Q: What are the target and the starting design?

A: The target is an NAD(P)H-dependent oxidoreductase from Alphaproteobacteria, possibly just one domain of it.

Target sequence: MRVLTILAHPLPGSLSHRFADRLQRDLTARRHDIVLHDLYAEGFDPRLTAQERRGWYDTPFEDRVSLQTAEGLMLVFPTWWFGLPAILKGWIDRSFLPGVAFDHDPARGTIEPALPALRAVLAVTTLGSPPIYDHLVMRQPVRRMLKHGLIRACAPRARFDMLSLYRAESMTDMRLKGFEAKLDRAAQHLFPTES

Starting minibinder, 93 residues: GRPEKIAKALKLLEAVLDELTSDQGAVLTDAFLGMLRNFEQADAEKVLQKVVDNIDDLSPEGDEKLFEMISIMTGVSREEVKRRYEKLKREKQ

Structure prediction before any mutation:
């Protein structure tokens, strides 16, 4: 599979970097083709410009082909304030465009999905919060936005899975090893070795 | 009493959620809230069927915490919760 990986953490050596590196080694060993975008290291500008907004429905070009040909998508990021880091949200704003990720159907007034190659999506995040707060109090807003707001709209046949590492500020080796085992299983499920 | 039982069940839920994917966590959280609305009255078989259908690959420790949590919330003994769970797992095959 051609798998696009988006990494969004400002600090080298972060848990996000560790997980992205582990996933890249695993998927490369399974003979997948990985394209990594480290948004902070690349200096990605998250701001949709006025010029881009005026041309929203015009001919897309430049790096948009990588999303349209992606068969897998991995998002690796910290959850900040129960949301995406601004740089990752900006990447979504500037990448999931009309004519790239969806089409507008003026006859129905609806969005039609336009990522037919995308078969599998894995989101991997870390939170400072305990799991009970994210699940019971907040009802997983990042999961709901990514799964239902983005992927179901643009690639409804894609399998989606999300793994959240809670209490990241008080990590132990035992908890980290357990999470990495979960990460390996999710990757095997979503990105199996293809014949 | 009830407040102490619910507090213990919440701690067990938290430990189990830490082992789950986000989708599996959503299923378990919905089941927990349903059991809370019908504390000690909820249908344990219905809850266990949802768990068996949607949640797999818990550690042995995670399984035991799940059984204890469901036992507290439904009033069914932990041994009976485990027995019903294992029966449903076999039937899924």
């Amino acid at each position: 599979m051609r798998v696009l990986t988006i990494l969004a953490h400002p600090l080298p050596g972060s848990l996000s970097h560790r997980f992205a590196d582990r996933l890249q080694r695993d998927l490369t060993a399974r003979r997948h083709d990985i394209v990594l975008h480290d948004l902070y290291a690349e200096g990605f500008d998250p701001r949709l410009t006025a010029q881009e907004r005026r041309g929203w429905y015009d001919t897309p070009f430049e790096d948009r082909v990588s999303l349209q040909t992606a068969e897998g998508l991995m998002l690796v990021f910290p959850t900040w304030w129960f949301g995406l880091p601004a740089i990752l949200k900006g990447w979504i704003d500037r990448s999931f465009l009309p004519g790239v990720a969806f089409d507008h159907d003026p006859a129905r007034g609806t969005i039609e999905p336009a990522l037919p190659a995308l078969r599998a999506v894995l989101a991997v995040t870390t939170l400072g919060s305990p799991p009970i707060y994210d699940h019971l109090v907040m009802r997983q807003p990042v999961r709901r936005m990514l799964k239902h707001g983005l992927i179901r709209a643009c690639a409804p046949r894609a399998r989606f899975d999300m793994l959240s590492l809670y209490r990241a500020e008080s990590m132990t080796d035992m908890r980290l090893k357990g999470f990495e085992a979960k990460l390996d299983r999710a990757a095997q499920h979503l990105f199996p070795t293809e014949s | 009493g009830r407040p102490e039982k619910i507090a213990k069940a919440l701690k067990l839920l938290e430990a189990v959620l830490d082992e789950l994917t986000s989708d599996q966590g959503a299923v378990l959280t919905d089941a927990f809230l349903g059991m809370l609305r019908n504390f000690e009255q909820a249908d344990a078989e219905k809850v266990l069927q949802k768990v068996v259908d949607n949640i797999d690959d818990l550690s042995p420790e995670g399984d035991e915490k799940l059984f204890e949590m469901i036992s507290i919330m439904t009033g069914v003994s932990r041994e009976e919760v485990k027995r019903r769970y294992e029966k449903l797992k076999r039937e899924k095959q």

All structures and binding effects here are computed, not measured.

Q: How does the binder sit?

A: Its first helix lays Leu13, Glu14 and Leu17 against the target's Pro131, Ile132 and His135, while Asp18 pairs with the target's Arg167. In its second helix, Ser22 hydrogen-bonds to the target's Gln140, Met162 and Ser164. The binder's Asp23 and Asp30 form salt bridges, and its Thr29 and Leu33 rest on the target's Leu136.

Q: What happens with asparagine in place of Leu17, the first-helix residue touching the target's Pro131 and His135?

A: Predicted binding is much weaker, and no reliable bound arrangement emerges. A shorter, polar side chain probably cannot replace leucine's hydrophobic contact with those rings.

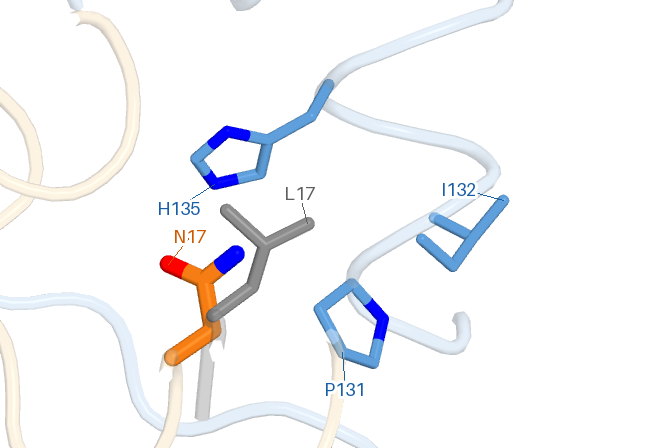
Asparagine in place of Leu17 near the target's Pro131, Ile132 and His135, with the old side chain gray, the new one orange and target residues blue. Dashes in these pictures mark polar contacts in a single prediction; the text goes by what most predictions agree on, which may be fewer bonds.

Q: And glutamate in place of Gln24, in the second helix? The glutamine has no consistent target contact.

A: Predicted binding is improved, and this becomes the working design. Glutamate makes no lasting contact either, so contacts do not explain the gain. Its negative charge may suit the helix's start or the positively charged target surface nearby.

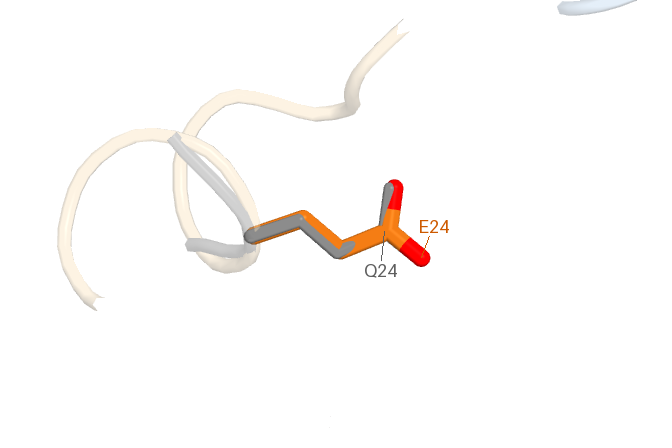
Glutamate in place of Gln24, with no target residue near enough to draw.

Q: What about threonine in place of Ala26? This second-helix alanine just grazes the target's His135, Gln140 and Arg143.

A: The swap reduces predicted binding, even though threonine hydrogen-bonds to Gln140 and Arg143 and leans on the latter. Those bonds may not repay the cost of extra bulk in a tight space.

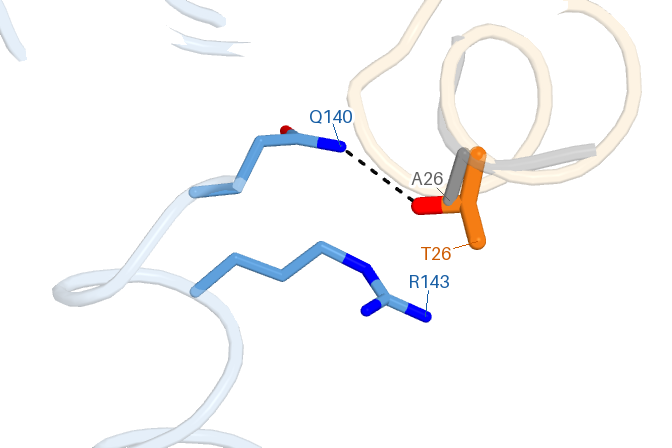
Threonine in place of Ala26, beside the target's Gln140 and Arg143.

Q: How does methionine fare in place of Glu19, which ends the first helix and brushes the target's Lys182?

A: Predicted binding is far weaker, and the binder's placement becomes uncertain. So faint a contact hardly explains this. Glutamate may offer longer-range attraction to the lysine or support the binder's own shape.

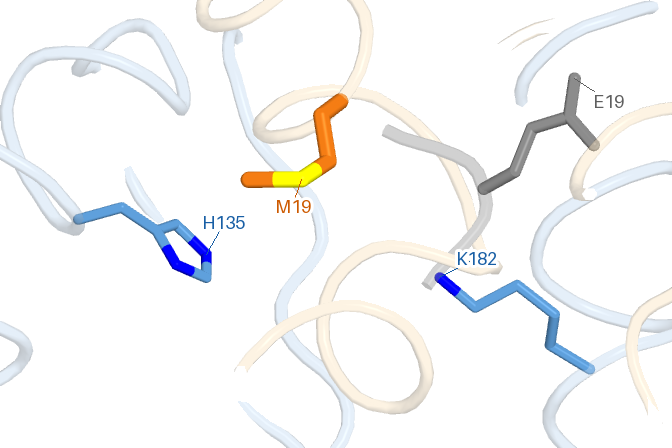
Methionine in place of Glu19, overlaid on the earlier pose near the target's His135 and Lys182.

Q: Suppose there is glutamine in place of Leu17, which in the working design touches the target's Pro131, Ile132 and His135?

A: Predicted binding is greatly reduced. Glutamine keeps only the His135 contact. It is longer than asparagine, but its amide seems similarly ill suited to this nonpolar patch.

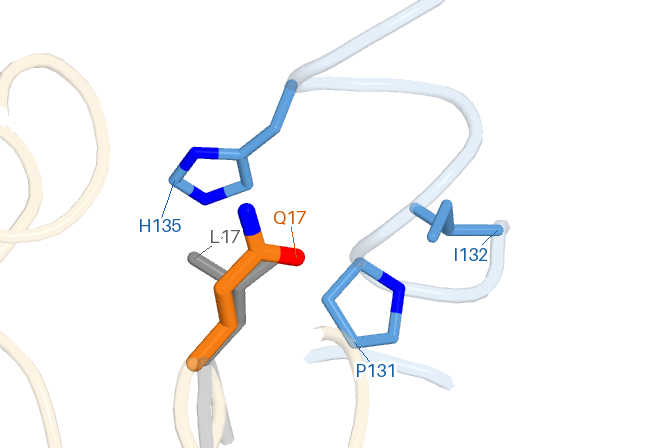
Glutamine in place of Leu17, with the target's Pro131, Ile132 and His135.

Q: And threonine in place of Leu17, facing the same three residues?

A: This design also has much weaker predicted binding. Threonine scarcely reaches Pro131, and the binder's Leu10 loses its contact with the target's Ile132. All three replacements are more polar than leucine, suggesting that the patch needs a sizeable hydrophobic side chain.

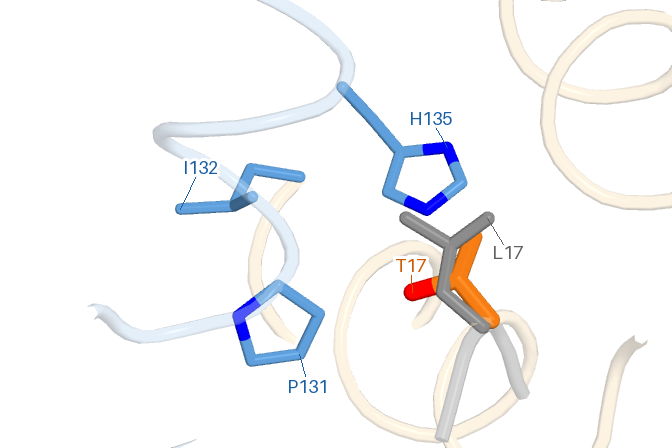
Threonine in place of Leu17, with the target's Pro131, Ile132 and His135.

Q: What does tyrosine do in place of Asp23? This second-helix aspartate forms salt bridges with the target's Arg143 and Lys147, while lying near its like-charged Asp161.

A: Predicted binding is reduced. Tyrosine only skims Arg143 and Asp161. Losing both salt bridges apparently outweighs any relief from repulsion.

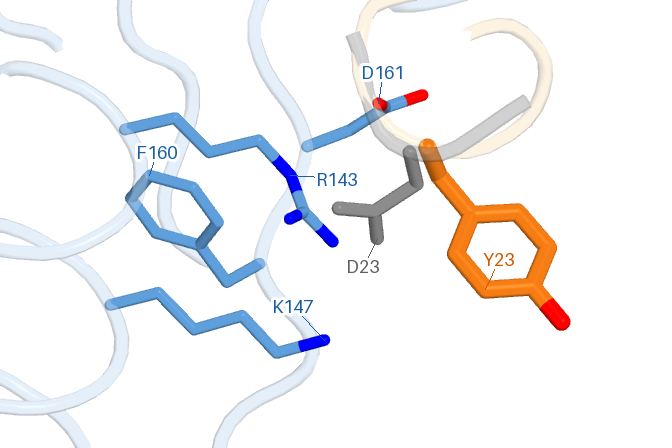
Tyrosine in place of Asp23, near the target's Arg143, Lys147, Phe160 and Asp161.

Q: What about leucine in place of Ala26, with its light contacts to the target's His135, Gln140 and Arg143?

A: Predicted binding drops sharply. Leucine merely brushes those residues and Arg139. The binder's Asp18 gains a salt bridge to the target's Arg175, but its Leu13 and Asp23 lose packing against Leu136 and Lys147, respectively. As with threonine, added bulk probably disturbs the fit.

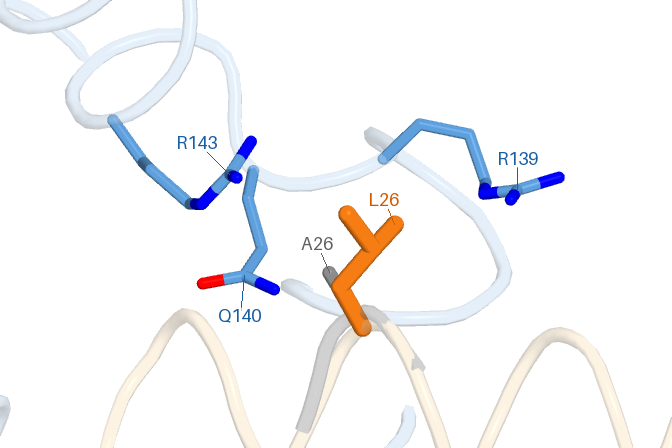
Leucine in place of Ala26, among the target's Arg139, Gln140 and Arg143.

Q: And leucine in place of Glu19, at the fringe of the target's Lys182?

A: Predicted binding is much weaker, with no dependable docking position. Both hydrophobic replacements behave alike, hinting that charge or polarity matters here, though the contacts cannot say why.

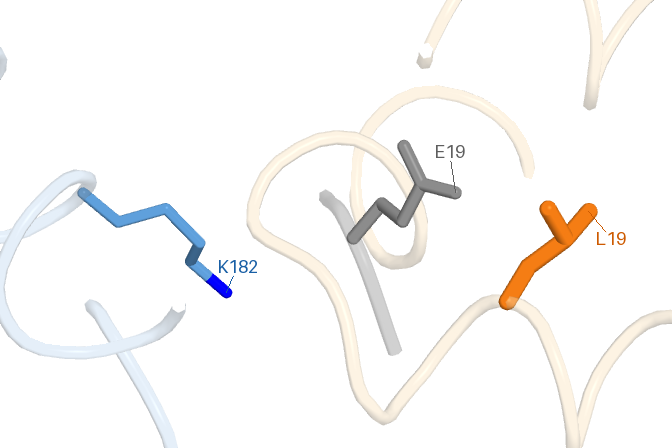
Leucine in place of Glu19, overlaid on the earlier pose beside the target's Lys182.

Q: What comes of aspartate in place of Glu14? In the working design, this first-helix glutamate lies against the target's Pro131 and Ile132 and forms a salt bridge with Arg167.

A: Predicted binding is stronger, so Asp14 joins Glu24 in the working design. Aspartate keeps those contacts and adds a hydrogen bond to the backbone of Ile132. The binder's Asp18 gains contact with Pro131 and a salt bridge to the target's Arg175, while Leu13 leaves the target's Leu136. The shorter side chain probably positions its carboxylate to serve backbone and arginine together.

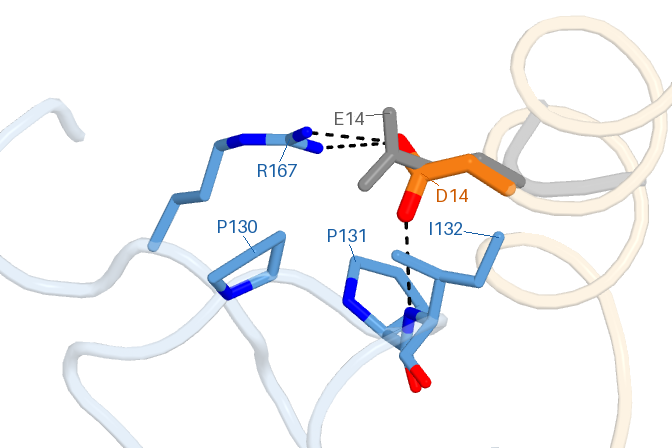
Aspartate in place of Glu14, with the target's Pro130, Pro131, Ile132 and Arg167.

Q: What about arginine in place of Asp14, given those contacts with the target's Pro131, Ile132 and Arg167?

A: Predicted binding is greatly reduced, and the complex has no trustworthy arrangement. A long, positive side chain would likely repel Arg167, and it cannot accept the backbone hydrogen bond.

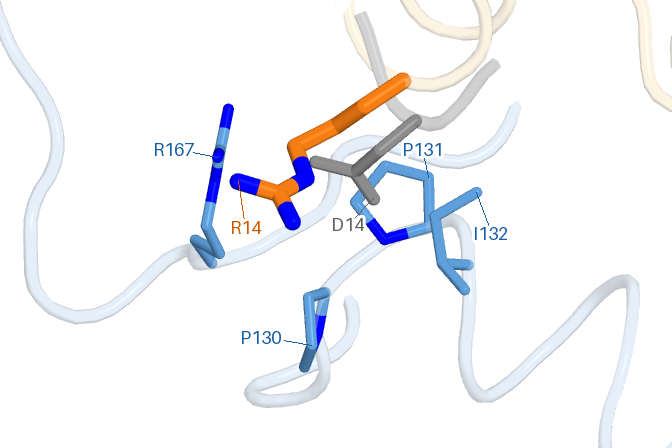
Arginine in place of Asp14, with the target's Pro130, Pro131, Ile132 and Arg167.

Q: And isoleucine in place of Ser22? At the start of the second helix, this serine touches the target's Arg143 and bonds to Gln140 and Met162 through both backbone and side chain.

A: The result is far weaker predicted binding. Isoleucine keeps the backbone bonds and lies against all three residues, but the side-chain bonds to Gln140 and the Met162 backbone disappear. The small hydroxyl seems to matter more than added hydrophobic surface.

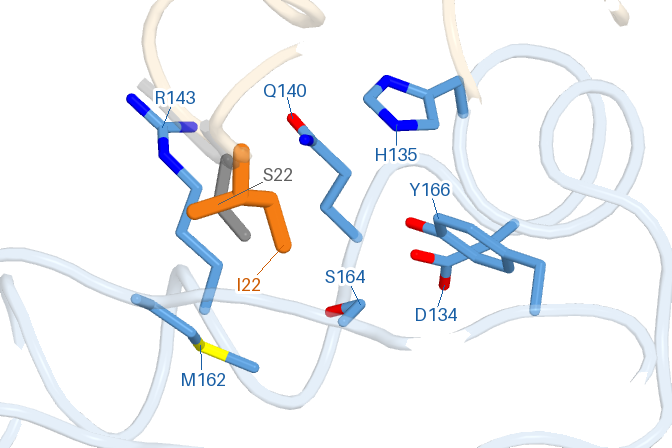
Isoleucine in place of Ser22, surrounded by target residues including Gln140, Arg143, Met162 and Ser164.

Q: What about glutamine in place of Glu40, a loop residue with no regular target contact?

A: Predicted binding is essentially unchanged, and the working design keeps Glu40. Glutamine also stays clear of the target, so this charge probably matters little.

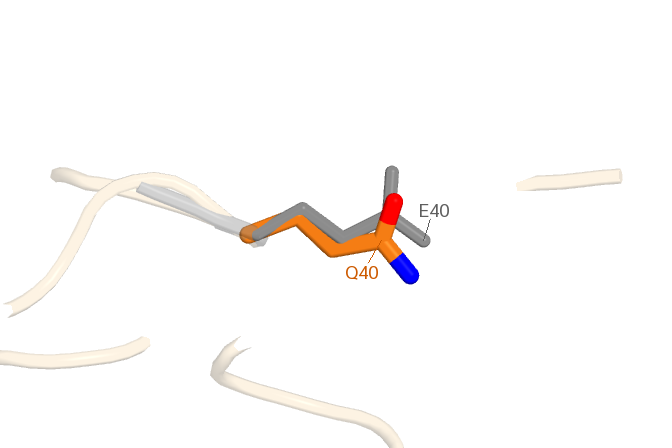
Glutamine in place of Glu40, with no target residue near enough to draw.

Q: How does tryptophan do in place of Asp23, the salt-bridge partner of the target's Arg143 and Lys147?

A: It weakens predicted binding. The ring only grazes those two residues. The binder's Ser22 also loses a hydrogen bond to Gln140, and Leu13 its contact with Ile132. Like tyrosine, tryptophan seems a poor substitute for a negative charge here.

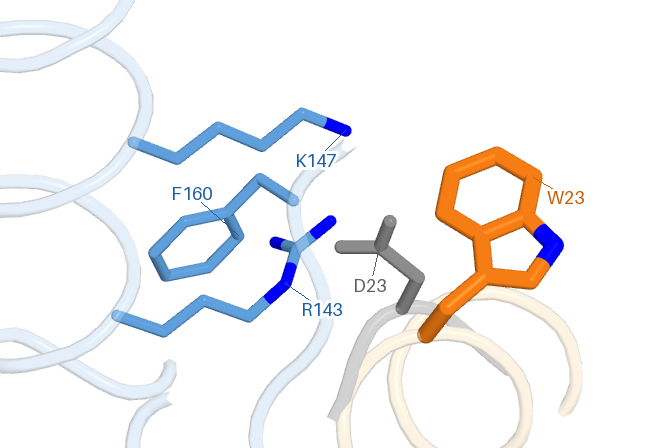
Tryptophan in place of Asp23, near the target's Arg143, Lys147 and Phe160.

Q: And tyrosine in place of Thr29, which rests on the target's Leu136 from the second helix?

A: Predicted binding is much reduced. Tyrosine contacts both His135 and Leu136, and the binder's Leu20 and Thr21 gain contacts with the target's Lys182 and Asp161. However, Asp30 loses its salt bridge to the target's Arg139, and Leu33 comes off Leu136. The large ring probably levers that end of the helix away.

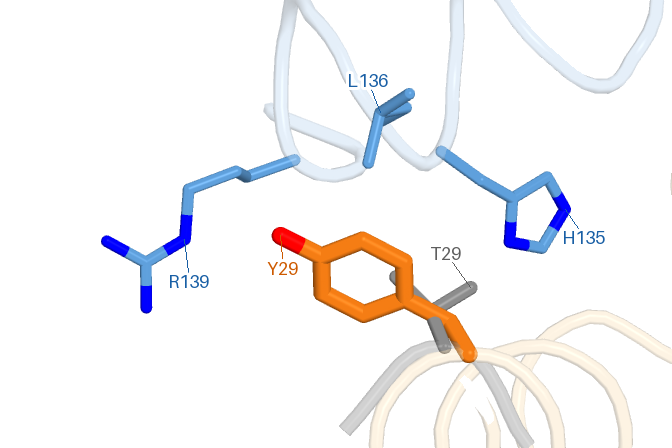
Tyrosine in place of Thr29, beside the target's His135, Leu136 and Arg139.

Q: Which design comes out best overall?

A: The one carrying glutamate in place of Gln24 and aspartate in place of Glu14. Its predicted binding is far stronger than the starting design's, and its interface is modelled with confidence.

Final sequence: GRPEKIAKALKLLDAVLDELTSDEGAVLTDAFLGMLRNFEQADAEKVLQKVVDNIDDLSPEGDEKLFEMISIMTGVSREEVKRRYEKLKREKQ

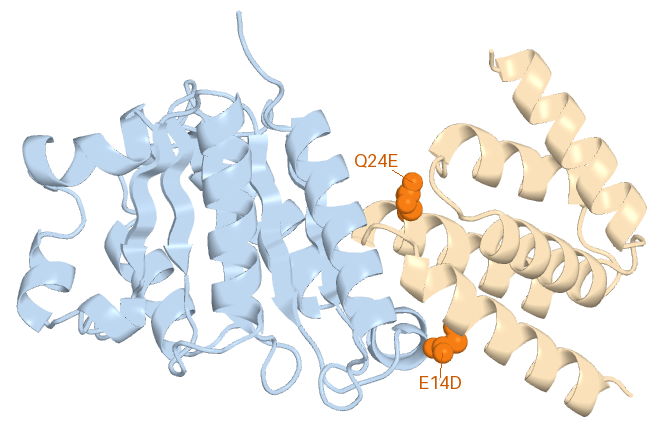
The final complex, with the target pale blue, the binder pale orange and the side chains that differ from the start as orange spheres.

Q: What does this target want from a binder?

A: The predictions favor hydrophobic contact bordered by negative charges. Leu17 covers the target's Pro131 and His135, Leu10 and Leu13 meet Ile132, and Thr29 and Leu33 meet Leu136. On the binder, they favor aspartate at 14, reaching the target's Arg167 and Ile132 backbone, and at 23, reaching Arg143 and Lys147. Asp18 and Asp30 also pair with target arginines, though neither is varied here. Ser22 supplies a small hydroxyl for Gln140 and Met162, and glutamate is preferred at 19 and 24 despite little or no direct contact.

They disfavor polar replacements at binder position 17, arginine at 14, hydrophobic ones at 19 or 22, aromatic rings at 23 or 29, and added bulk at 26. A new contact can come at the expense of the overall fit.